# Substitutions in a minibinder against a NUDIX domain-containing protein

Target, a NUDIX domain-containing protein from Rhizobium: MTPISVKAIGLVWHQGRLLAAEVPDGQGRVAGVRPLGGSIEFGELSEVALKREFMEELGVEIEIVGGPQVFENLYTFGGVPGHEVIFVFEVKFPLEQSMTGDHIVFHESDGTRNVARWYHPDELDRDGYPELYPKGLKSALAKLKLADPN

Starting binder: GIREERNDFVDELFEFLKKAAKEKGLSPEGFKKLTREIMRKSGPEAFAEVRKVEAAPPEEREEAEKEAVKNLREIYKRFRKIAEERIDEMVAAQ

Predicted complex (target, then binder):
């Protein structure tokens, strides 16, 4: 039985670029990207889970400045169906300059090594570019970006 | 630069945790708990070193970077020791 997973993700912007982690396609290529975050654990509210994930992955205490917006995501990865409910928040780093390097390495507790990079929306969901997960998020970014005019 | 040094720190510490946990027979559940504890505590210290370099005036950054790299090495050594002790405790409780 494949359970429905519940996740929290945080949208971090710098100079019009969104922070997102690579999702490999199993061929050593980047098939898609997703904002940072992770599973909401039993007994955790979504905001608590998001802050925990950023502290564990990046060592950063984030500020939540918007959301949540809730997404439902039905997908197939590697031939396996997936089902997620995702709480999407807008967040800020305490000092954005410290995270603006070429890429950020972090590890999940299960041993998975991840690489996060900054993507312009024009580099997402287009031929020759990675898909942004969950599907539908890019459309919501345009709406959110207009509502938060930095 | 310091960002690559911070990335290397994260990779090296995590590889140490993985190796040490395997050698001492820590369960998969214990390994997950260990990595959370260690990375949650070490990450902010490593991030603080990146911040010091980036806050330095440009003409002082090379020297600030040398000091931060030294500090990252000391942070690594300290958390390596903390992790060894923590693994022993967890294994004893299995």
């Amino acid at each position: 039985m494949t359970p429905i997973s519940v996740k929290a993700i945080g949208l971090v912007w710098h100079q019009g670029r969104l922070l997102a982690a690579e999702v490999p396609d199993g061929q050593g290529r980047v098939a898609g990207v997703r904002p940072l975050g992770g599973s909401i654990e039993f007994g955790e509210l979504s905001e608590v889970a998001l802050k925990r994930e950023f502290m564990e992955e990046l060592g950063v205490e984030i500020e939540i400045v918007g959301g949540p917006q809730v997404f439902e995501n039905l997908y197939t990865f590697g031939g396996v169906p997936g089902h997620e409910v995702i709480f999407v928040f807008e967040v800020k780093f305490p000092l954005e300059q410290s995270m603006t390097g070429d890429h950020i390495v972090f590890h999940e507790s299960d041993g998975t090594r991840n690489v996060a990079r900054w993507y312009h929306p024009d580099e997402l969901d287009r031929d020759g570019y990675p898909e942004l997960y969950p599907k539908g998020l890019k459309s919501a970014l345009a709406k959110l970006k207009l509502a938060d005019p930095n | 630069g310091i960002r690559e040094e911070r990335n290397d720190f994260v990779d090296e510490l995590f590889e140490f945790l993985k190796k040490a946990a395997k050698e001492k027979g820590l369960s998969p559940e214990g390994f997950k708990k260990l990595t959370r504890e260690i990375m949650r505590k070490s990450g902010p210290e490593a991030f603080a070193e990146v911040r010091k370099v980036e806050a330095a005036p440009p003409e002082e950054r090379e020297e600030a970077e040398k000091e931060a790299v030294k500090n990252l090495r000391e942070i690594y050594k300290r958390f390596r020791k903390i992790a060894e002790e923590r693994i022993d405790e967890m294994v004893a409780a299995q």

Nothing was measured at the bench; all structures and effects on binding were computed predictions.

## Helix 2 beside target Glu56 and Ser109

Step 1. With R36Q, the predicted affinity of the binder for the target fell. Binder Arg36, on helix 2, had formed salt bridges with target Glu41 and Glu56, despite lying near the target's positive Arg52. Glutamine still rested against Glu56 but made neither bridge, suggesting that attraction to the acidic pair outweighed the nearby repulsion. The starting design remained the parent, the best design so far and the basis for the next step.

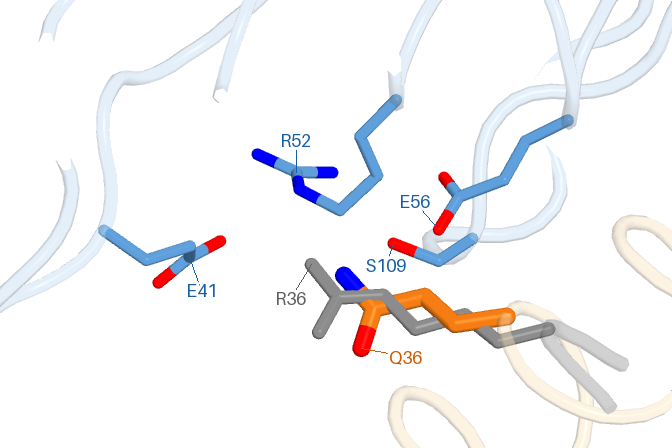
R36Q, with the old side chain gray, the new one orange, and target Glu41, Arg52, Glu56 and Ser109 blue. The close-ups each come from a single predicted structure, whose polar contacts are dashed; the text follows the consensus of the predictions, so the two can differ.

Step 2. The K32R variant was predicted to bind about as well as the parent. On helix 2, lysine had touched target Ser109, and arginine reached Asp110 as well. The charge was conserved, the added contact brought no evident benefit, and Lys32 stayed.

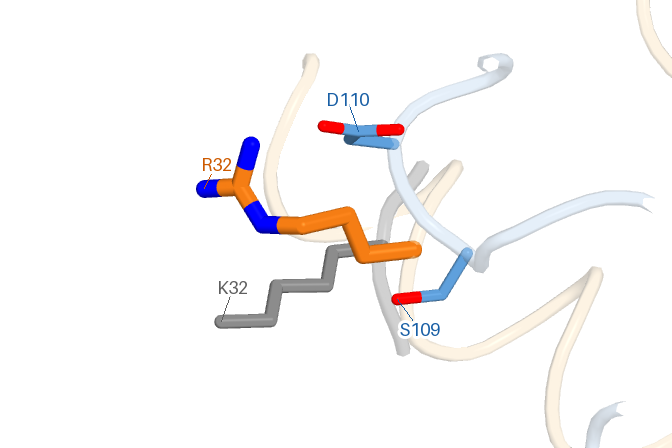
K32R beside target Ser109 and Asp110.

## Helices 1 and 2 around the target's Met99 loop and Glu56

Step 3. R3L was a computed gain for binding. Near the start of helix 1, arginine had lain against target Met99, Thr100 and Gly101, hydrogen bonding to Thr100. Leucine kept Gly101 and reached target Ile104, which binder Asn7 now touched too. Either nonpolar packing or removal of a long, charged side chain could have helped. This variant became the parent.

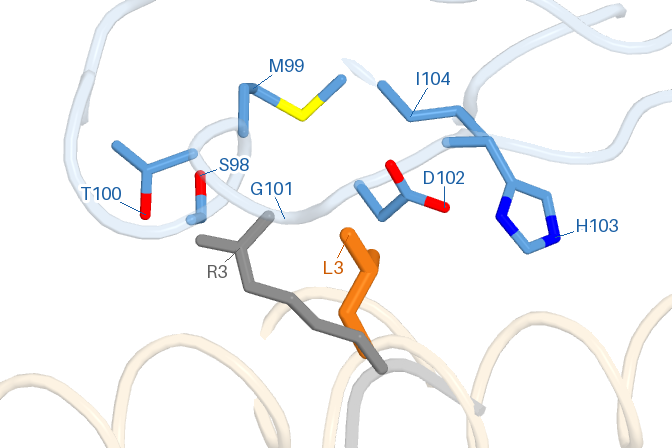
R3L with the target stretch from Ser98 to Ile104.

Step 4. Note: E54W was expected to leave the strength of the complex essentially unchanged. The parent's glutamate, on helix 2, contacted target Gln97 and Ser98 and hydrogen bonded to the Ser98 backbone. Tryptophan lay against target Glu96 and Met99 and still bonded to Ser98, while binder Asn7 lost target Ile104. It looked like an even trade and was not kept.

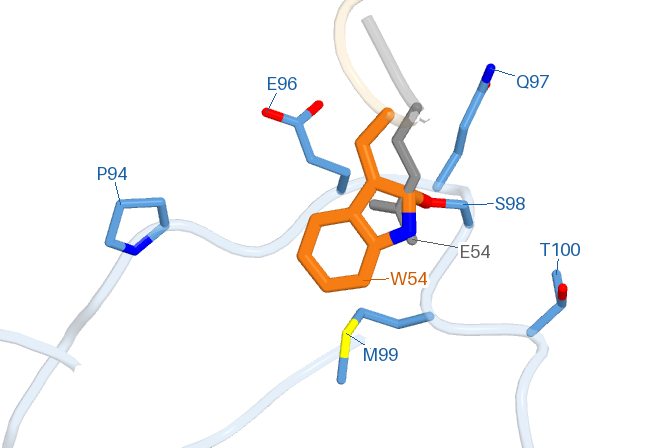
E54W beside target Glu96, Gln97, Ser98 and Met99.

Step 5. With M39N, modelled affinity stayed about where it was. Methionine on helix 2 had only grazed target Glu56; asparagine settled against it and hydrogen bonded to the backbones of target Glu56 and His107. Elsewhere, binder Lys18 gained a bond to the target Gly111 backbone, but binder Glu4 approached the like-charged target Asp102. The new bonds may only have repaid the cost of taking polar groups out of water. Met39 was retained.

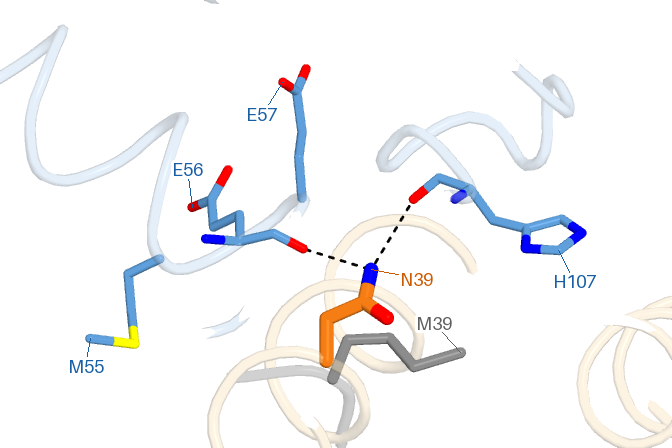
M39N with target Met55, Glu56, Glu57 and His107.

Step 6. The F47Y variant was predicted to be better able to bind the target. Phenylalanine on helix 2 had contacted target Val60 and Met99. Tyrosine kept both, added Gly59, Pro94 and Ser98, and hydrogen bonded to Ser98. Binder Leu3 and Arg6 also reached target Met99, and Arg6 bonded to the target Glu57 backbone, although binder Glu54 lost its bond to Ser98. A ring tipped with a hydroxyl appeared to suit this nonpolar patch with a polar edge. F47Y joined R3L in the parent.

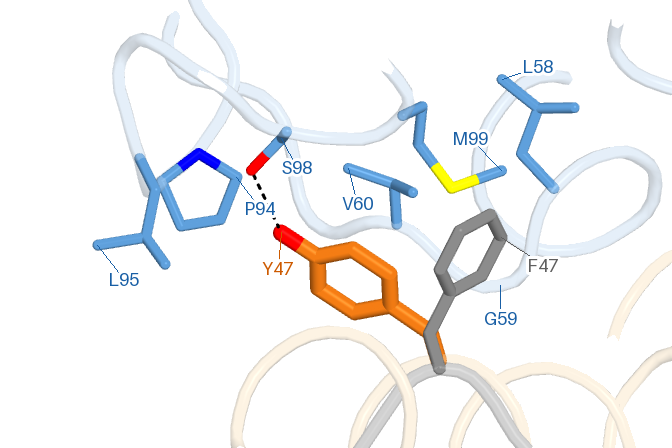
F47Y among target Gly59, Val60, Pro94, Ser98 and Met99.

Step 7. R36Y was a predicted loss for binding. Like glutamine earlier, tyrosine stayed against target Glu56 but gave up the salt bridges to Glu41 and Glu56. Binder Arg6 also lost its bond to target Glu57, and binder Arg51 left target Leu95. Two dissimilar neutral replacements had now fared worse, pointing to the positive charge as the useful feature. Arg36 stayed.

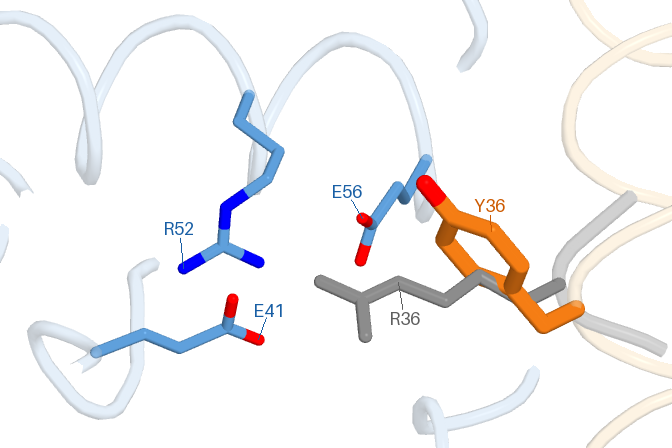
R36Y near target Glu41, Arg52 and Glu56.

## Helix 1 along the target's Val105 strand, and helix 3

Step 8. Note: N7L was expected to weaken the complex greatly. Binder Asn7 had hydrogen bonded to the backbones of target His103 and Val105 while nestling against Ile104 and Val105. Leucine, similar in size but unable to make those bonds, only brushed target Val105 and Phe106. The binder shifted, and its Leu3 lost target Gly101 and Ile104. The substitution was dropped.

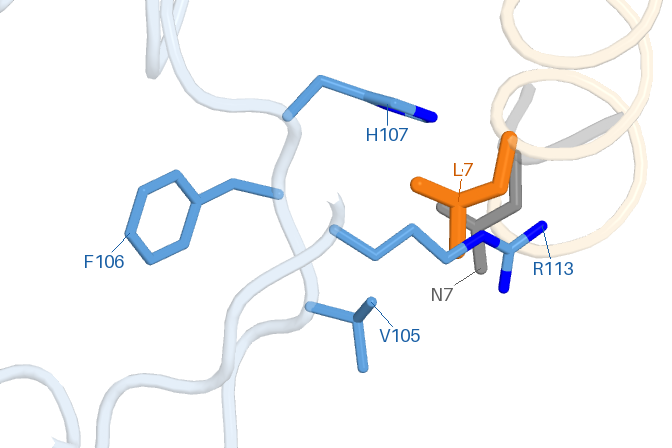
N7L near target Val105 and Phe106, with the old binder laid onto the new pose.

Step 9. With N7I, predicted affinity fell sharply. Isoleucine did pack against target Val105 and His107, but the backbone bonds were again absent, the binder moved, and its Leu3 came away from the target. Nonpolar contact apparently could not replace an amide that held helix 1 in register with the strand. Asn7 stayed.

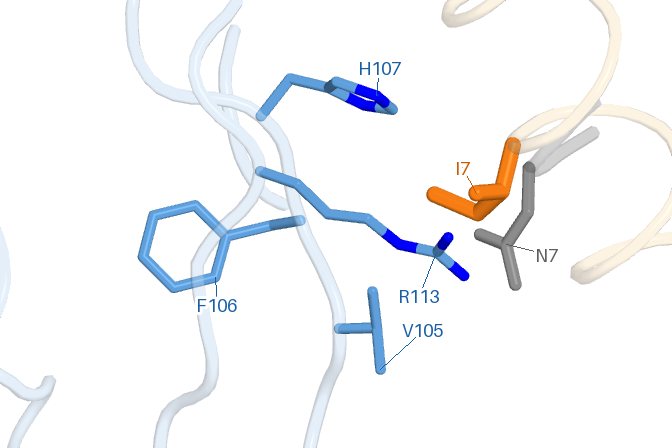
N7I near target Val105 and His107, with the old binder laid onto the new pose.

Step 10. The E74A variant was modelled as about equally able to bind. Neither glutamate nor alanine at this helix 3 position made lasting contact with the target, which probably explained the indifference. The parent was unchanged.

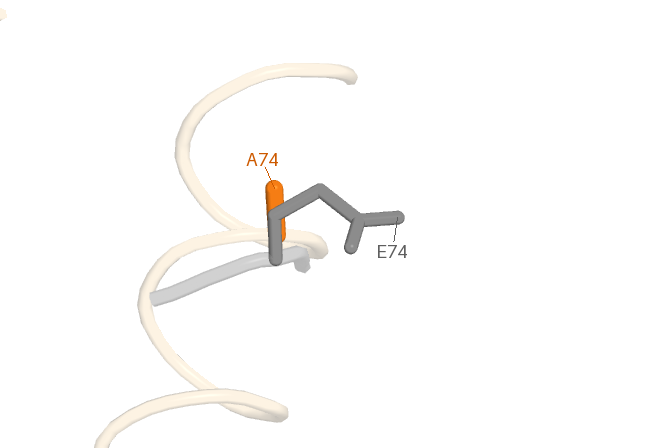
E74A, with no target residue close enough to draw.

Step 11. L3Q was binding-neutral in the prediction. Leucine had touched target Met99, Gly101 and Ile104, whereas glutamine kept only Gly101. Since that packing proved dispensable, the gain in step 3 may have owed more to removing arginine than to adding a nonpolar side chain. Leu3 was retained.

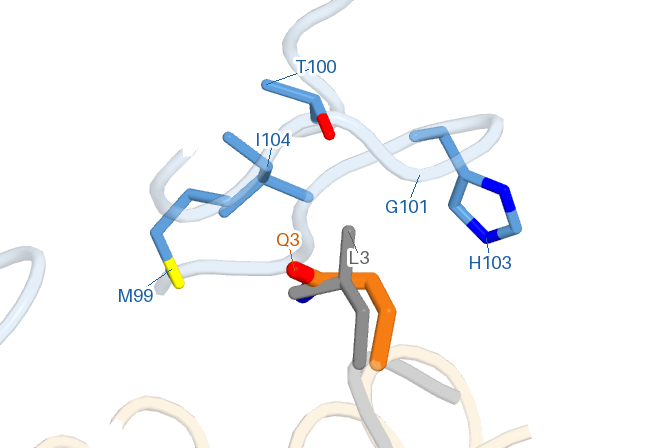
L3Q beside target Met99, Gly101 and Ile104.

Step 12. Note: R6N was expected to weaken the complex. From helix 1, arginine had hydrogen bonded to the backbones of target Glu57 and Val105 and leaned on Met99, linking separate parts of the site. Asparagine held no stable contact, presumably because it was too short. New contacts from binder Asp11 and Lys18 did not make up the difference, and Arg6 stayed.

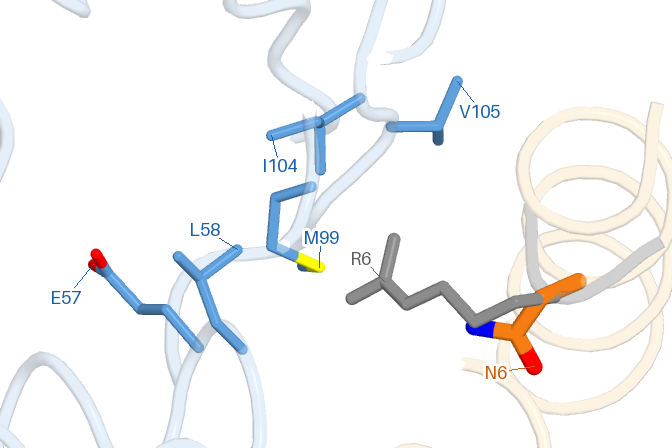
R6N with target Glu57, Met99 and Val105.

## Around target Met99 and His107

Step 13. With V50M, computed affinity hardly moved. Valine on helix 2 had scarcely reached target Met99, while the longer methionine lay against Leu95, Ser98 and Met99. However, binder Tyr47 lost Met99, binder Pro44 lost target Gly59, and binder Arg6 switched a backbone bond from target Glu57 to Leu58. The new packing seemed to come at its neighbours' expense and was not carried forward.

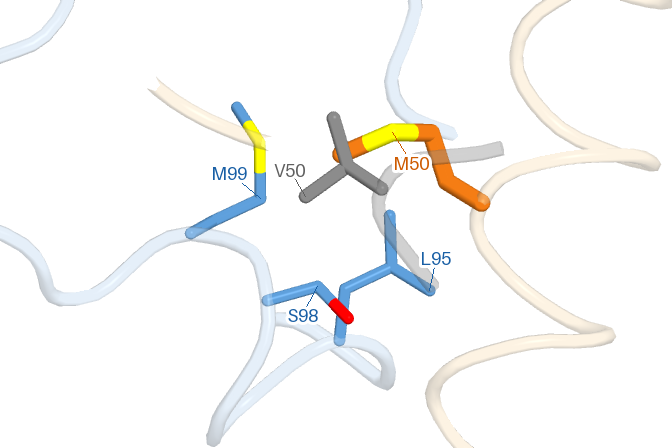
V50M beside target Leu95, Ser98 and Met99.

Step 14. The F14V variant was predicted to bind better than the parent. Phenylalanine on helix 1 had contacted target His107 and Gly111; valine kept only His107. Binder Lys18 now met Gly111 and hydrogen bonded to its backbone, and binder Asp11 packed against target Arg113. The smaller side chain may have allowed a closer fit, but these contacts had also appeared in steps without a gain, so they did not fully explain the result. F14V entered the parent.

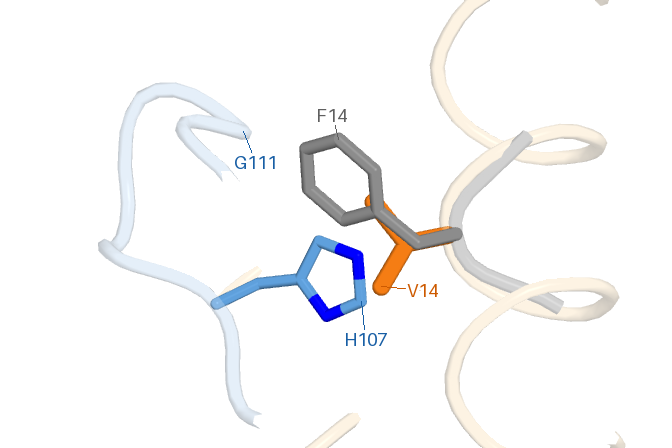
F14V beside target His107 and Gly111.

Step 15. D11N was computed to be neutral for binding. Aspartate on helix 1 had a hydrogen bond to target His107 and a salt bridge with Arg113. Asparagine hydrogen bonded to both, suggesting that a polar group could serve here without a charge. Asp11 was kept.

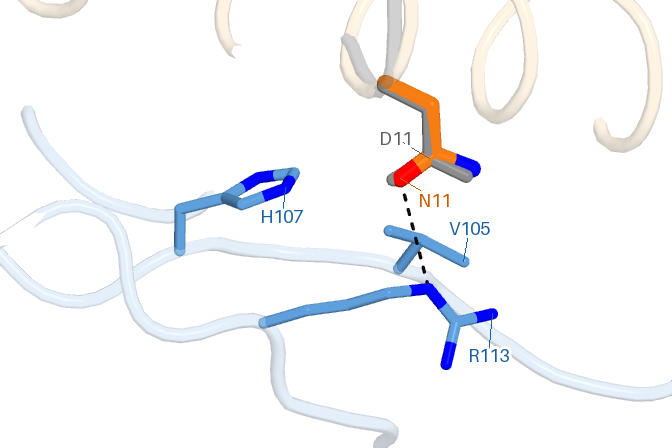
D11N with target Val105, His107 and Arg113.

Step 16. Note: R6L was expected to weaken the complex severely. Leucine lost arginine's bonds to the target Glu57 and Val105 backbones and found no persistent contact. Binder Leu3 also lost target Met99 and Ile104, and binder Tyr47 lost target Pro94. Together with R6N, this implied a need for both reach and hydrogen bond donors. The parent stood.

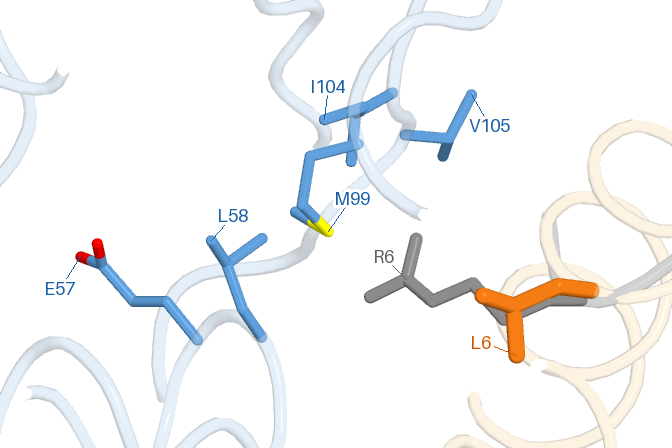
R6L with target Glu57, Met99 and Val105.

## The whole interface

The best design was R3L+F14V+F47Y. It was predicted to bind far better than the start, and its interface was modelled with confidence.

Final binder: GILEERNDFVDELVEFLKKAAKEKGLSPEGFKKLTREIMRKSGPEAYAEVRKVEAAPPEEREEAEKEAVKNLREIYKRFRKIAEERIDEMVAAQ

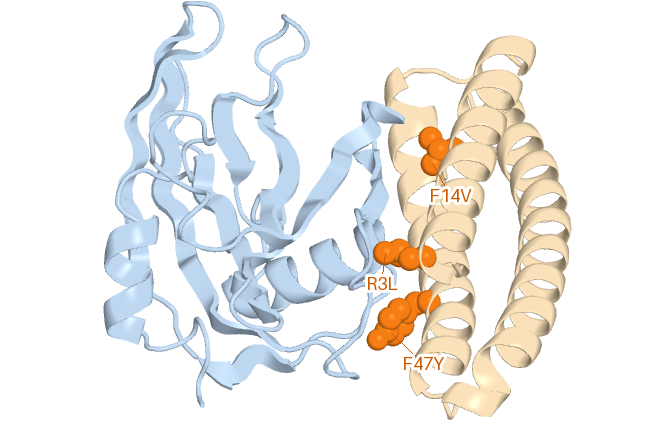
The final complex, with the target pale blue, the binder pale orange and the side chains of R3L+F14V+F47Y as orange spheres.

The predictions favored a binder that gripped the target's backbone with polar side chains: Asn7 at target His103 and Val105, and the long Arg6 spanning target Glu57 and Val105. On helix 2 they favored a positive Arg36 facing target Glu41 and Glu56, and Tyr47 combining ring packing with a hydrogen bond to target Ser98. Valine was preferred to phenylalanine at binder position 14, leucine or glutamine to arginine at position 3, and either aspartate or asparagine served at position 11.

The changes to avoid were aliphatic replacements at binder positions 6 and 7, which gave the largest predicted losses, followed by a short polar residue at 6 or a neutral one at 36. Added or rearranged contacts at binder positions 32, 39, 50 and 54 brought no predicted advantage.